Researcher: The target is large ribosomal subunit protein uL24 from a Planctomycetaceae bacterium.

Target sequence: MAIRIKVGDMVKVLAGDDREEGRVTSINHATRMVVVEGMNKVKKSVRRSQKNPRGGKLDKEMPLPISRVQFLCPSCGKGTRLGARVNADKSKVRHCKKCKWEEEISPARSN

Starting nanobody, numbered sequentially along the chain: QVQLVESGGGLVQAGGSLRLSCAASGFTSDSRLEAWYRQAPGKEREWVAAIFVGGSWDRYADSVKGRFTISRDNAKNTVYLQMNSLKPEDTAVYYCNVKDFATRSDDNQYWGQGTQVTVSA

The predicted pose of the binder on its target:
């Protein structure tokens, strides 16, 4: 249930024919929606009936459910779900579920 | 057609700096991940850092954060690894790696020949 993807992460969006990679620019935790740079730029509203008058203002990146994106692992290069672990020294990491990649998300307690 | 040419390795004292370069040519898409890996004798190859071509996105192994910087010159299709505050445990052969997402093959990775980095105490 926890959202382990962060703003600034690169993700893969499942977009049918084309795979698109993009950077997460915002996350709404309450709605579990994300905005991904460069995604939904196809702008379904741009090609609306009216020649474009309406579409021009709606030509922006639309939110996607977080279930529609996968973290791009910088090591294996695959879209993946992230795990989390707390180490013995109380540091916390997130990790790729498909390879050995991991990243510290909070440091060890120095006390 | 695809070529990865690494350079910049050498011998340096602990605390010193080196800058590695990898000239990457023959790719047709900026949908690719360019990375540095390293392998010390008797150890598994480990991921060091990566940068996504066509985006402002880079990541580092925790062991090198704050000391290493990955960057790219788009005009030269060259990826760099600036290594500062080097430690003896950074001693390894460093490899350039590219994962090309435009390719639908399972074999979408390319490796350079490697460049030796040796950090003396």
């Amino acid at each position: 249930m926890a959202i382990r993807i962060k703003v600034g992460d690169m993700v893969k969006v499942l977009a049918g024919d084309d795979r698109e990679e993009g950077r997460v620019t915002s996350i709404n935790h309450a709605t579990r929606m994300v905005v991904v740079e460069g995604m939904n730029k196809v702008k379904k509203s741009v090609r609306r009936s009216q020649k474009n008058p309406r579409g021009g203002k709606l030509d922006k990146e639309m939110p996607l459910p977080i279930s529609r994106v996968q973290f791009l692992c910088p090591s294996c290069g695959k879209g993946t779900r992230l795990g989390a672990r707390v180490n013995a020294d109380k540091s916390k990491v997130r990790h790729c579920k498909k390879c050995k990649w991991e990243e510290e998300i909070s440091p060890a307690r120095s006390n | 057609q695809v070529q990865l040419v690494e350079s910049g390795g050498g011998l340096v004292q602990a605390g010193g700096s080196l800058r590695l370069s990898c000239a990457a040519s023959g790719f047709t898409s900026d949908s690719r991940l360019e990375a540095w890996y390293r392998q010390a004798p008797g150890k598994e190859r480990e991921w060091v850092a990566a940068i996504f071509v066509g985006g402002s996105w880079d990541r580092y192994a925790d062991s090198v954060k704050g000391r290493f910087t990955i960057s790219r010159d788009n005009a030269k299709n060259t990826v760099y690894l600036q290594m500062n505050s080097l430690k003896p445990e950074d001693t390894a052969v460093y490899y350039c790696n590219v994962k090309d997402f435009a390719t639908r093959s399972d074999d979408n990775q390319y490796w350079g020949q490697g460049t030796q980095v040796t950090v003396s105490a």

Modeller: All structures and outcomes here are computed predictions, and none is confirmed by experiment.

Researcher: What does W57M, in the binder's CDR2, do?

Modeller: Predicted affinity falls sharply. W57 hydrogen-bonds to the backbone of target G8 and rests against D9, M10 and P74. Methionine has neither the broad ring nor its hydrogen-bond donor, which may explain the loss, although this candidate cannot be placed reliably on the target.

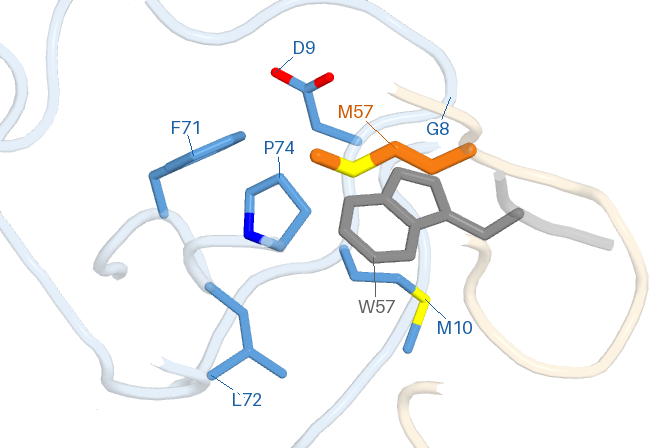
W57M near target G8, D9, M10 and P74, with the old side chain gray, the new one orange and target residues blue. These views use one predicted model apiece and draw its polar contacts as dashes; the text goes by what most predictions agree on, which may be fewer bonds.

Researcher: And S31K, in CDR1?

Modeller: It scores about level with the starting design, which remains the baseline. Serine hydrogen-bonds to target E21, whereas lysine only grazes it despite the opposite charge. Binder R104 also loses its hydrogen bond to the backbone of target D17.

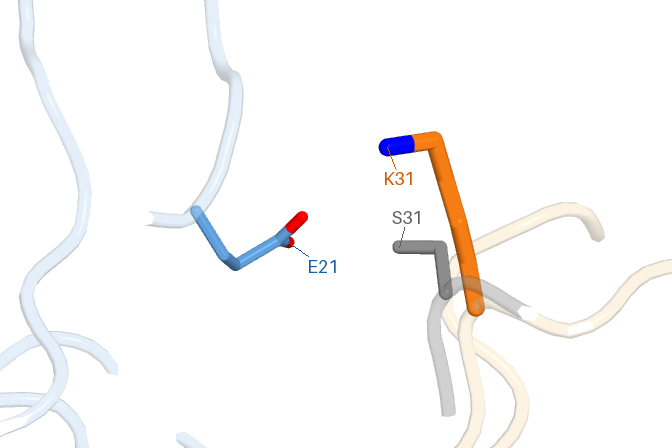
S31K beside target E21.

Researcher: What about R59A in CDR2 together with F101P in CDR3?

Modeller: The pair is computed to be strongly unfavorable. Alanine still meets target P74 but gives up salt bridges to D9 and E103. Proline keeps target L72 and makes a backbone hydrogen bond to K12, but loses phenylalanine's packing against K12, E21 and G77. The two mutations' effects cannot be separated here.

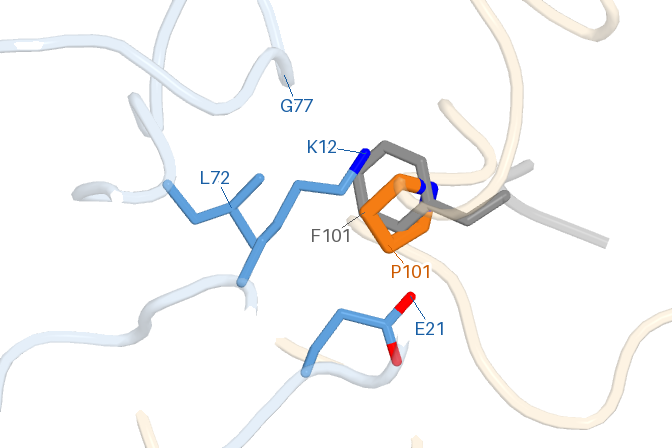
F101P among target K12, E21, L72 and G77.

Researcher: How does S31R fare?

Modeller: Predicted affinity rises, and this becomes the baseline. The hydrogen bond to target E21 gives way to a salt bridge. Since lysine brings no gain, arginine's reach and forked guanidinium group probably matter beyond the charge alone.

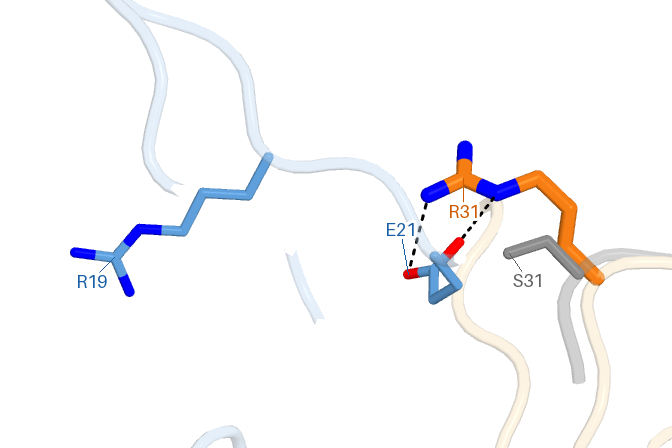
S31R near target R19 and E21.

Researcher: With R31 in place, what does W57G do?

Modeller: The modelled interaction gets weaker. Glycine only brushes target G8, losing the hydrogen bond there and the packing against M10 and P74. As with methionine, the large indole ring seems to be missed.

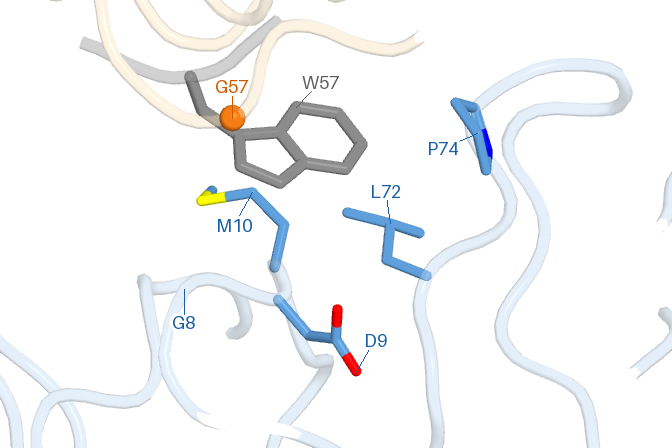
W57G facing target G8, M10 and P74.

Researcher: Suppose R31K is combined with F101P?

Modeller: That candidate scores below the baseline. Lysine hardly reaches target E21, so the salt bridge disappears. Proline again bonds through the backbone to target K12 and keeps L72, but leaves E21 and G77. Either mutation could contribute.

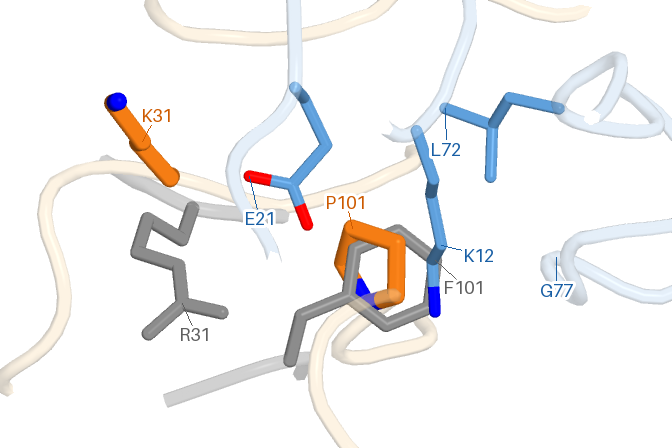
F101P and R31K near target K12, E21, L72 and G77, with the old binder laid onto the new pose.

Researcher: What happens with A50D, in CDR2?

Modeller: It is predicted to bind far more weakly. Alanine's methyl group sits against target P74. No dependable pose emerges for aspartate, so I can only infer that a larger, charged group fits poorly beside that nonpolar ring.

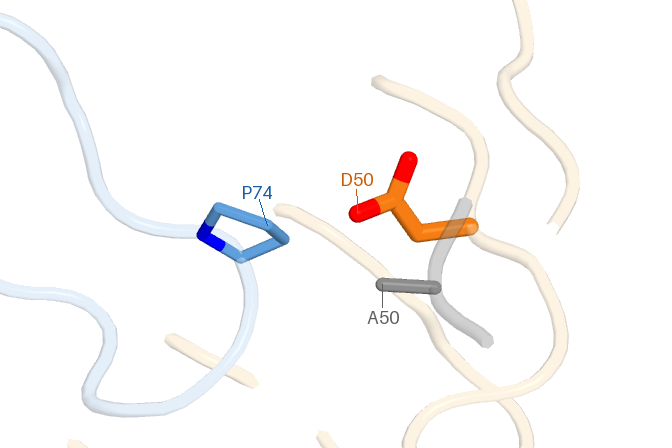
A50D beside target P74.

Researcher: And F101I?

Modeller: Predicted affinity is essentially unchanged, so F101 stays. Isoleucine covers the same target residues, E21, L72 and G77, suggesting that this packing does not require an aromatic ring.

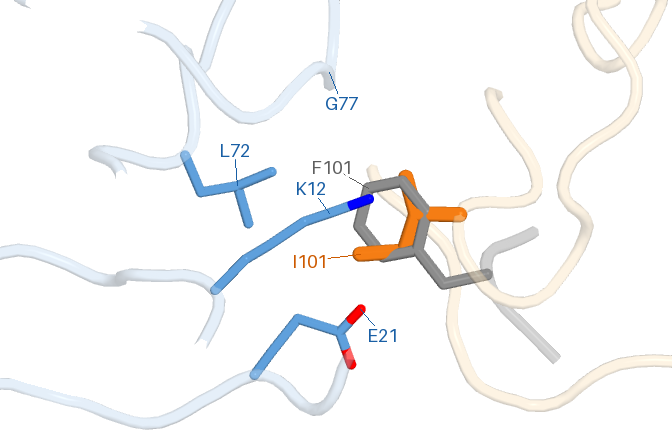
F101I among target K12, E21, L72 and G77.

Researcher: What about F101Y?

Modeller: It scores about the same as the baseline and is not kept. Tyrosine preserves the packing and adds a hydrogen bond to the backbone of target G77. That bond may merely repay the cost of taking a hydroxyl out of water.

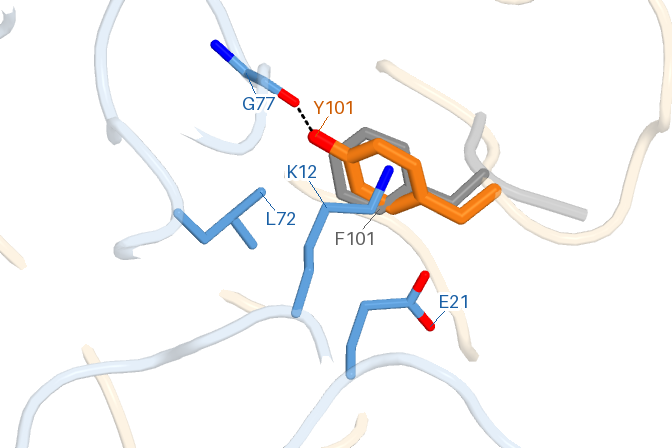
F101Y near target E21, L72 and G77.

Researcher: How does A50L compare?

Modeller: It scores far below the baseline. Leucine still touches target P74, but binder L33 and W57 both lose that proline, and binder F52 loses target L72. The extra bulk appears to wedge its neighbors away.

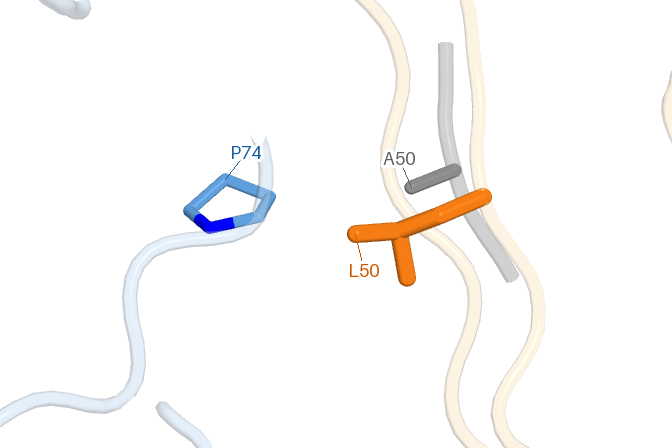
A50L against target P74.

Researcher: What does the binder's F101W do?

Modeller: Predicted affinity falls. Tryptophan keeps target E21 and L72 and trades packing against G77 for a hydrogen bond to its backbone. Meanwhile, binder F52 loses contact with target E21 and L72, so the larger ring may crowd a patch the two positions share.

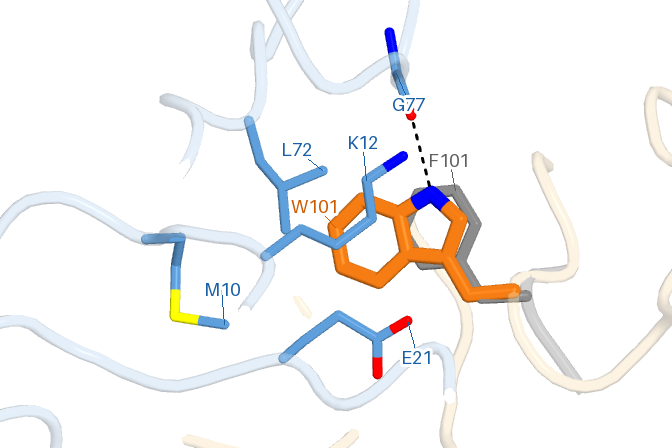
F101W among target M10, E21, L72 and G77.

Researcher: And F52Y, in CDR2?

Modeller: The modelled interaction gets stronger, and Y52 joins R31 in the baseline. The ring still lies against target M10 and E21, though no longer L72, and gains hydrogen bonds to R19 and E21. A hydroxyl plausibly suits this boundary between nonpolar and charged surface. Elsewhere, binder R31 bonds to the backbone of target D18 and binder W57 reaches target R23, while binder A50 slips off target P74.

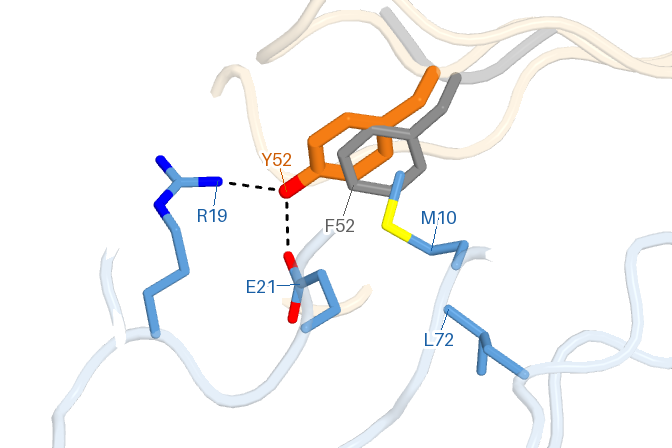
F52Y near target M10, R19, E21 and L72.

Researcher: What comes of G55V in CDR2 plus F101H?

Modeller: This candidate is predicted to bind more tightly, and both mutations carry forward. Glycine has no lasting contact, whereas valine nestles against target M10 and R23. Histidine keeps target E21 and L72 and swaps packing at G77 for a hydrogen bond to its backbone. Binder Y52 regains target L72 but loses its bond to R19. Valine's added surface may help, but neither mutation is assessed alone.

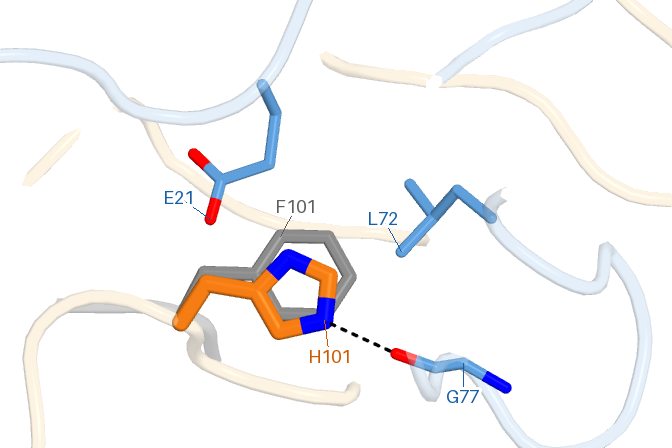
F101H beside target E21, L72 and G77.

Researcher: From there, what about R59S?

Modeller: The modelled interaction holds roughly steady, and R59 stays. Serine retains target P74 but loses the salt bridge to D9 and the hydrogen bond to the G8 backbone. It also removes a positive charge near target R94, which might offset those losses.

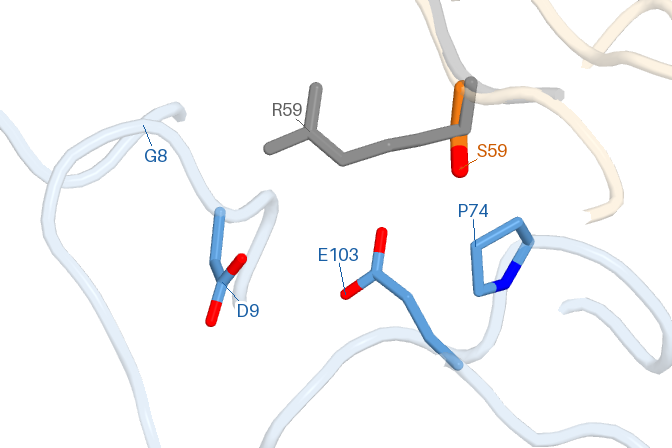
R59S near target G8, D9, P74 and E103.

Researcher: How does A50L behave on this baseline?

Modeller: It is computed to be highly unfavorable here too. Both alanine and leucine contact target P74, but with leucine, binder L33 loses that proline and binder V55 loses target M10 and R23. This again suggests too little room.

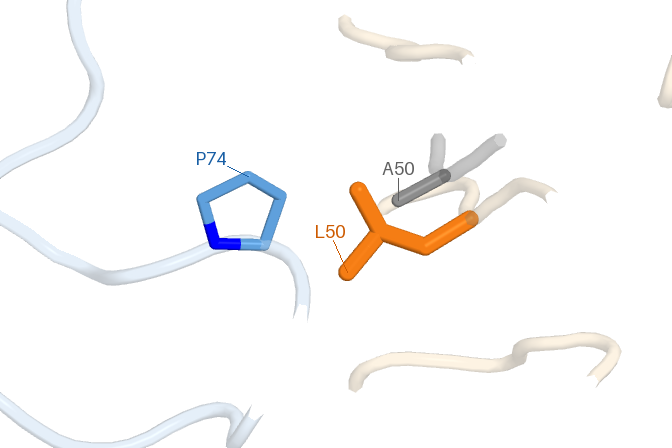
A50L next to target P74.

Researcher: What if R31S and Y52F restore those two starting residues?

Modeller: Predicted affinity falls. The salt bridge to target E21 reverts to a hydrogen bond, and phenylalanine keeps tyrosine's packing without its bond to E21. Binder H101 gains a hydrogen bond to that glutamate, apparently too little to compensate.

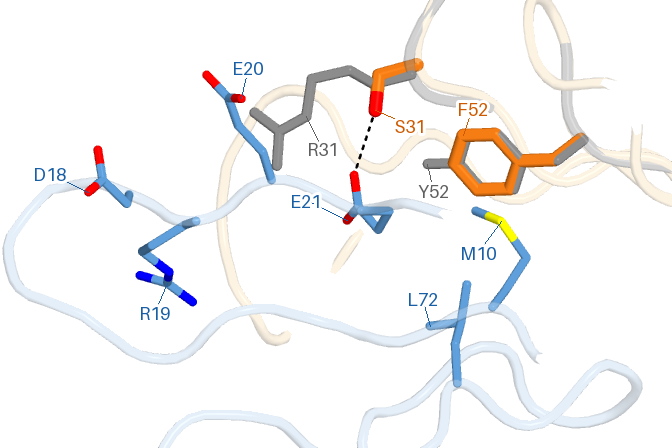
Y52F and R31S near target M10, R19, E21 and L72.

Researcher: And R31H with Y52F?

Modeller: The combination is predicted to bind more weakly. H31 hydrogen-bonds to target R19 instead of pairing with E21, and binder F52 packs as before but cannot bond to that glutamate. Histidine, shorter and mostly neutral, is probably a poor substitute for arginine, though its share of the loss is unclear.

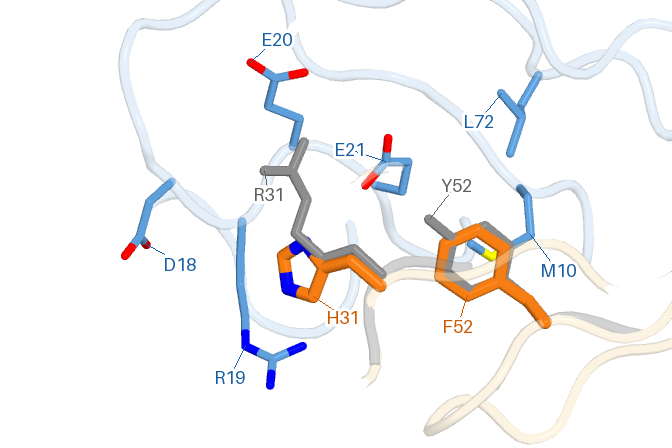
Y52F and R31H facing target M10, R19, E21 and L72.

Researcher: What does Y52L do alone?

Modeller: It scores below the baseline. Leucine keeps target M10 and L72 but loses both packing and hydrogen bonding with E21. Binder V55 also parts from target M10 and R23, so tyrosine may help position the surrounding loop.

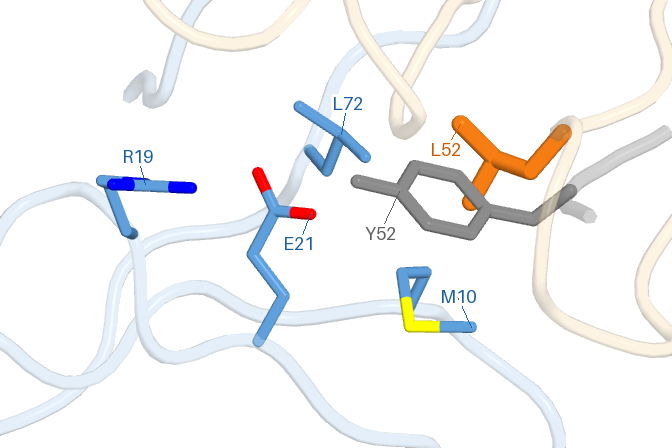
Y52L among target M10, R19, E21 and L72.

Researcher: How about R31H with Y52I?

Modeller: The modelled interaction gets much weaker. H31 finds no stable partner, and I52 retains only target M10, so neither engages E21. Binder V55 loses its packing, and binder H101 its bond to target G77. Isoleucine's short, branched shape may fit poorly, but the paired change prevents assigning the loss.

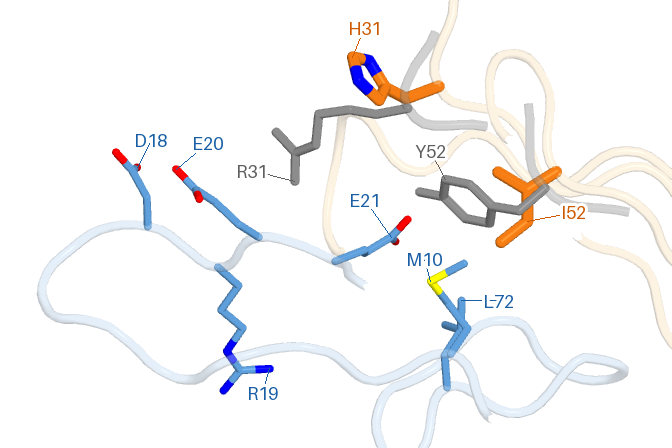
Y52I and R31H near target M10, R19, E21 and L72.

Researcher: Which design comes out best overall?

Modeller: The one carrying S31R, F52Y, G55V and F101H. It is predicted to bind far more tightly than the start, with a confidently modelled interface.

Its sequence: QVQLVESGGGLVQAGGSLRLSCAASGFTSDRRLEAWYRQAPGKEREWVAAIYVGVSWDRYADSVKGRFTISRDNAKNTVYLQMNSLKPEDTAVYYCNVKDHATRSDDNQYWGQGTQVTVSA

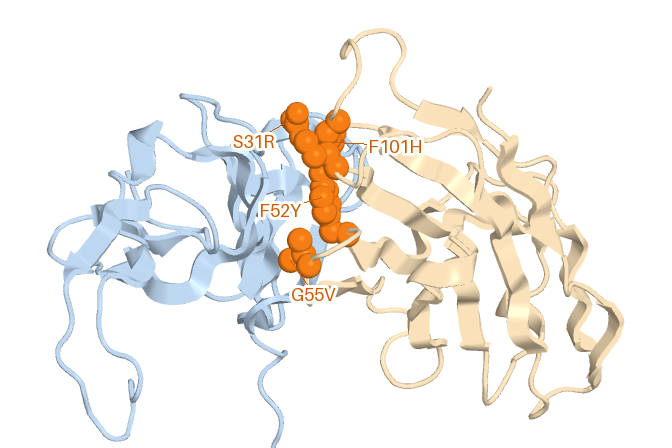
The whole final complex, with the target pale blue, the binder pale orange and side chains that differ from the start as orange spheres.

Researcher: So what does this target want from a binder?

Modeller: The predictions favor engaging target E21 from two binder positions: arginine at 31 for a salt bridge, and tyrosine at 52 for a hydrogen bond, with its ring over target M10 and L72. Around target P74, they favor a small alanine at binder position 50 and a broad tryptophan at 57.

Binder V55 and H101 are favored as a pair. Position 101 also tolerates phenylalanine, isoleucine or tyrosine, and 59 tolerates serine. The framework adds contacts whose importance is untested, including binder Y37 and W47 at target S75, and salt bridges from binder E44 and K65 to target K100 and E103, respectively.

In the binder, the predictions argue against leucine or aspartate at 50, shrinking 57, replacing R31, removing the hydroxyl or ring at 52, and tryptophan at 101. Proline at 101 is suspect too, though it appears only alongside other mutations.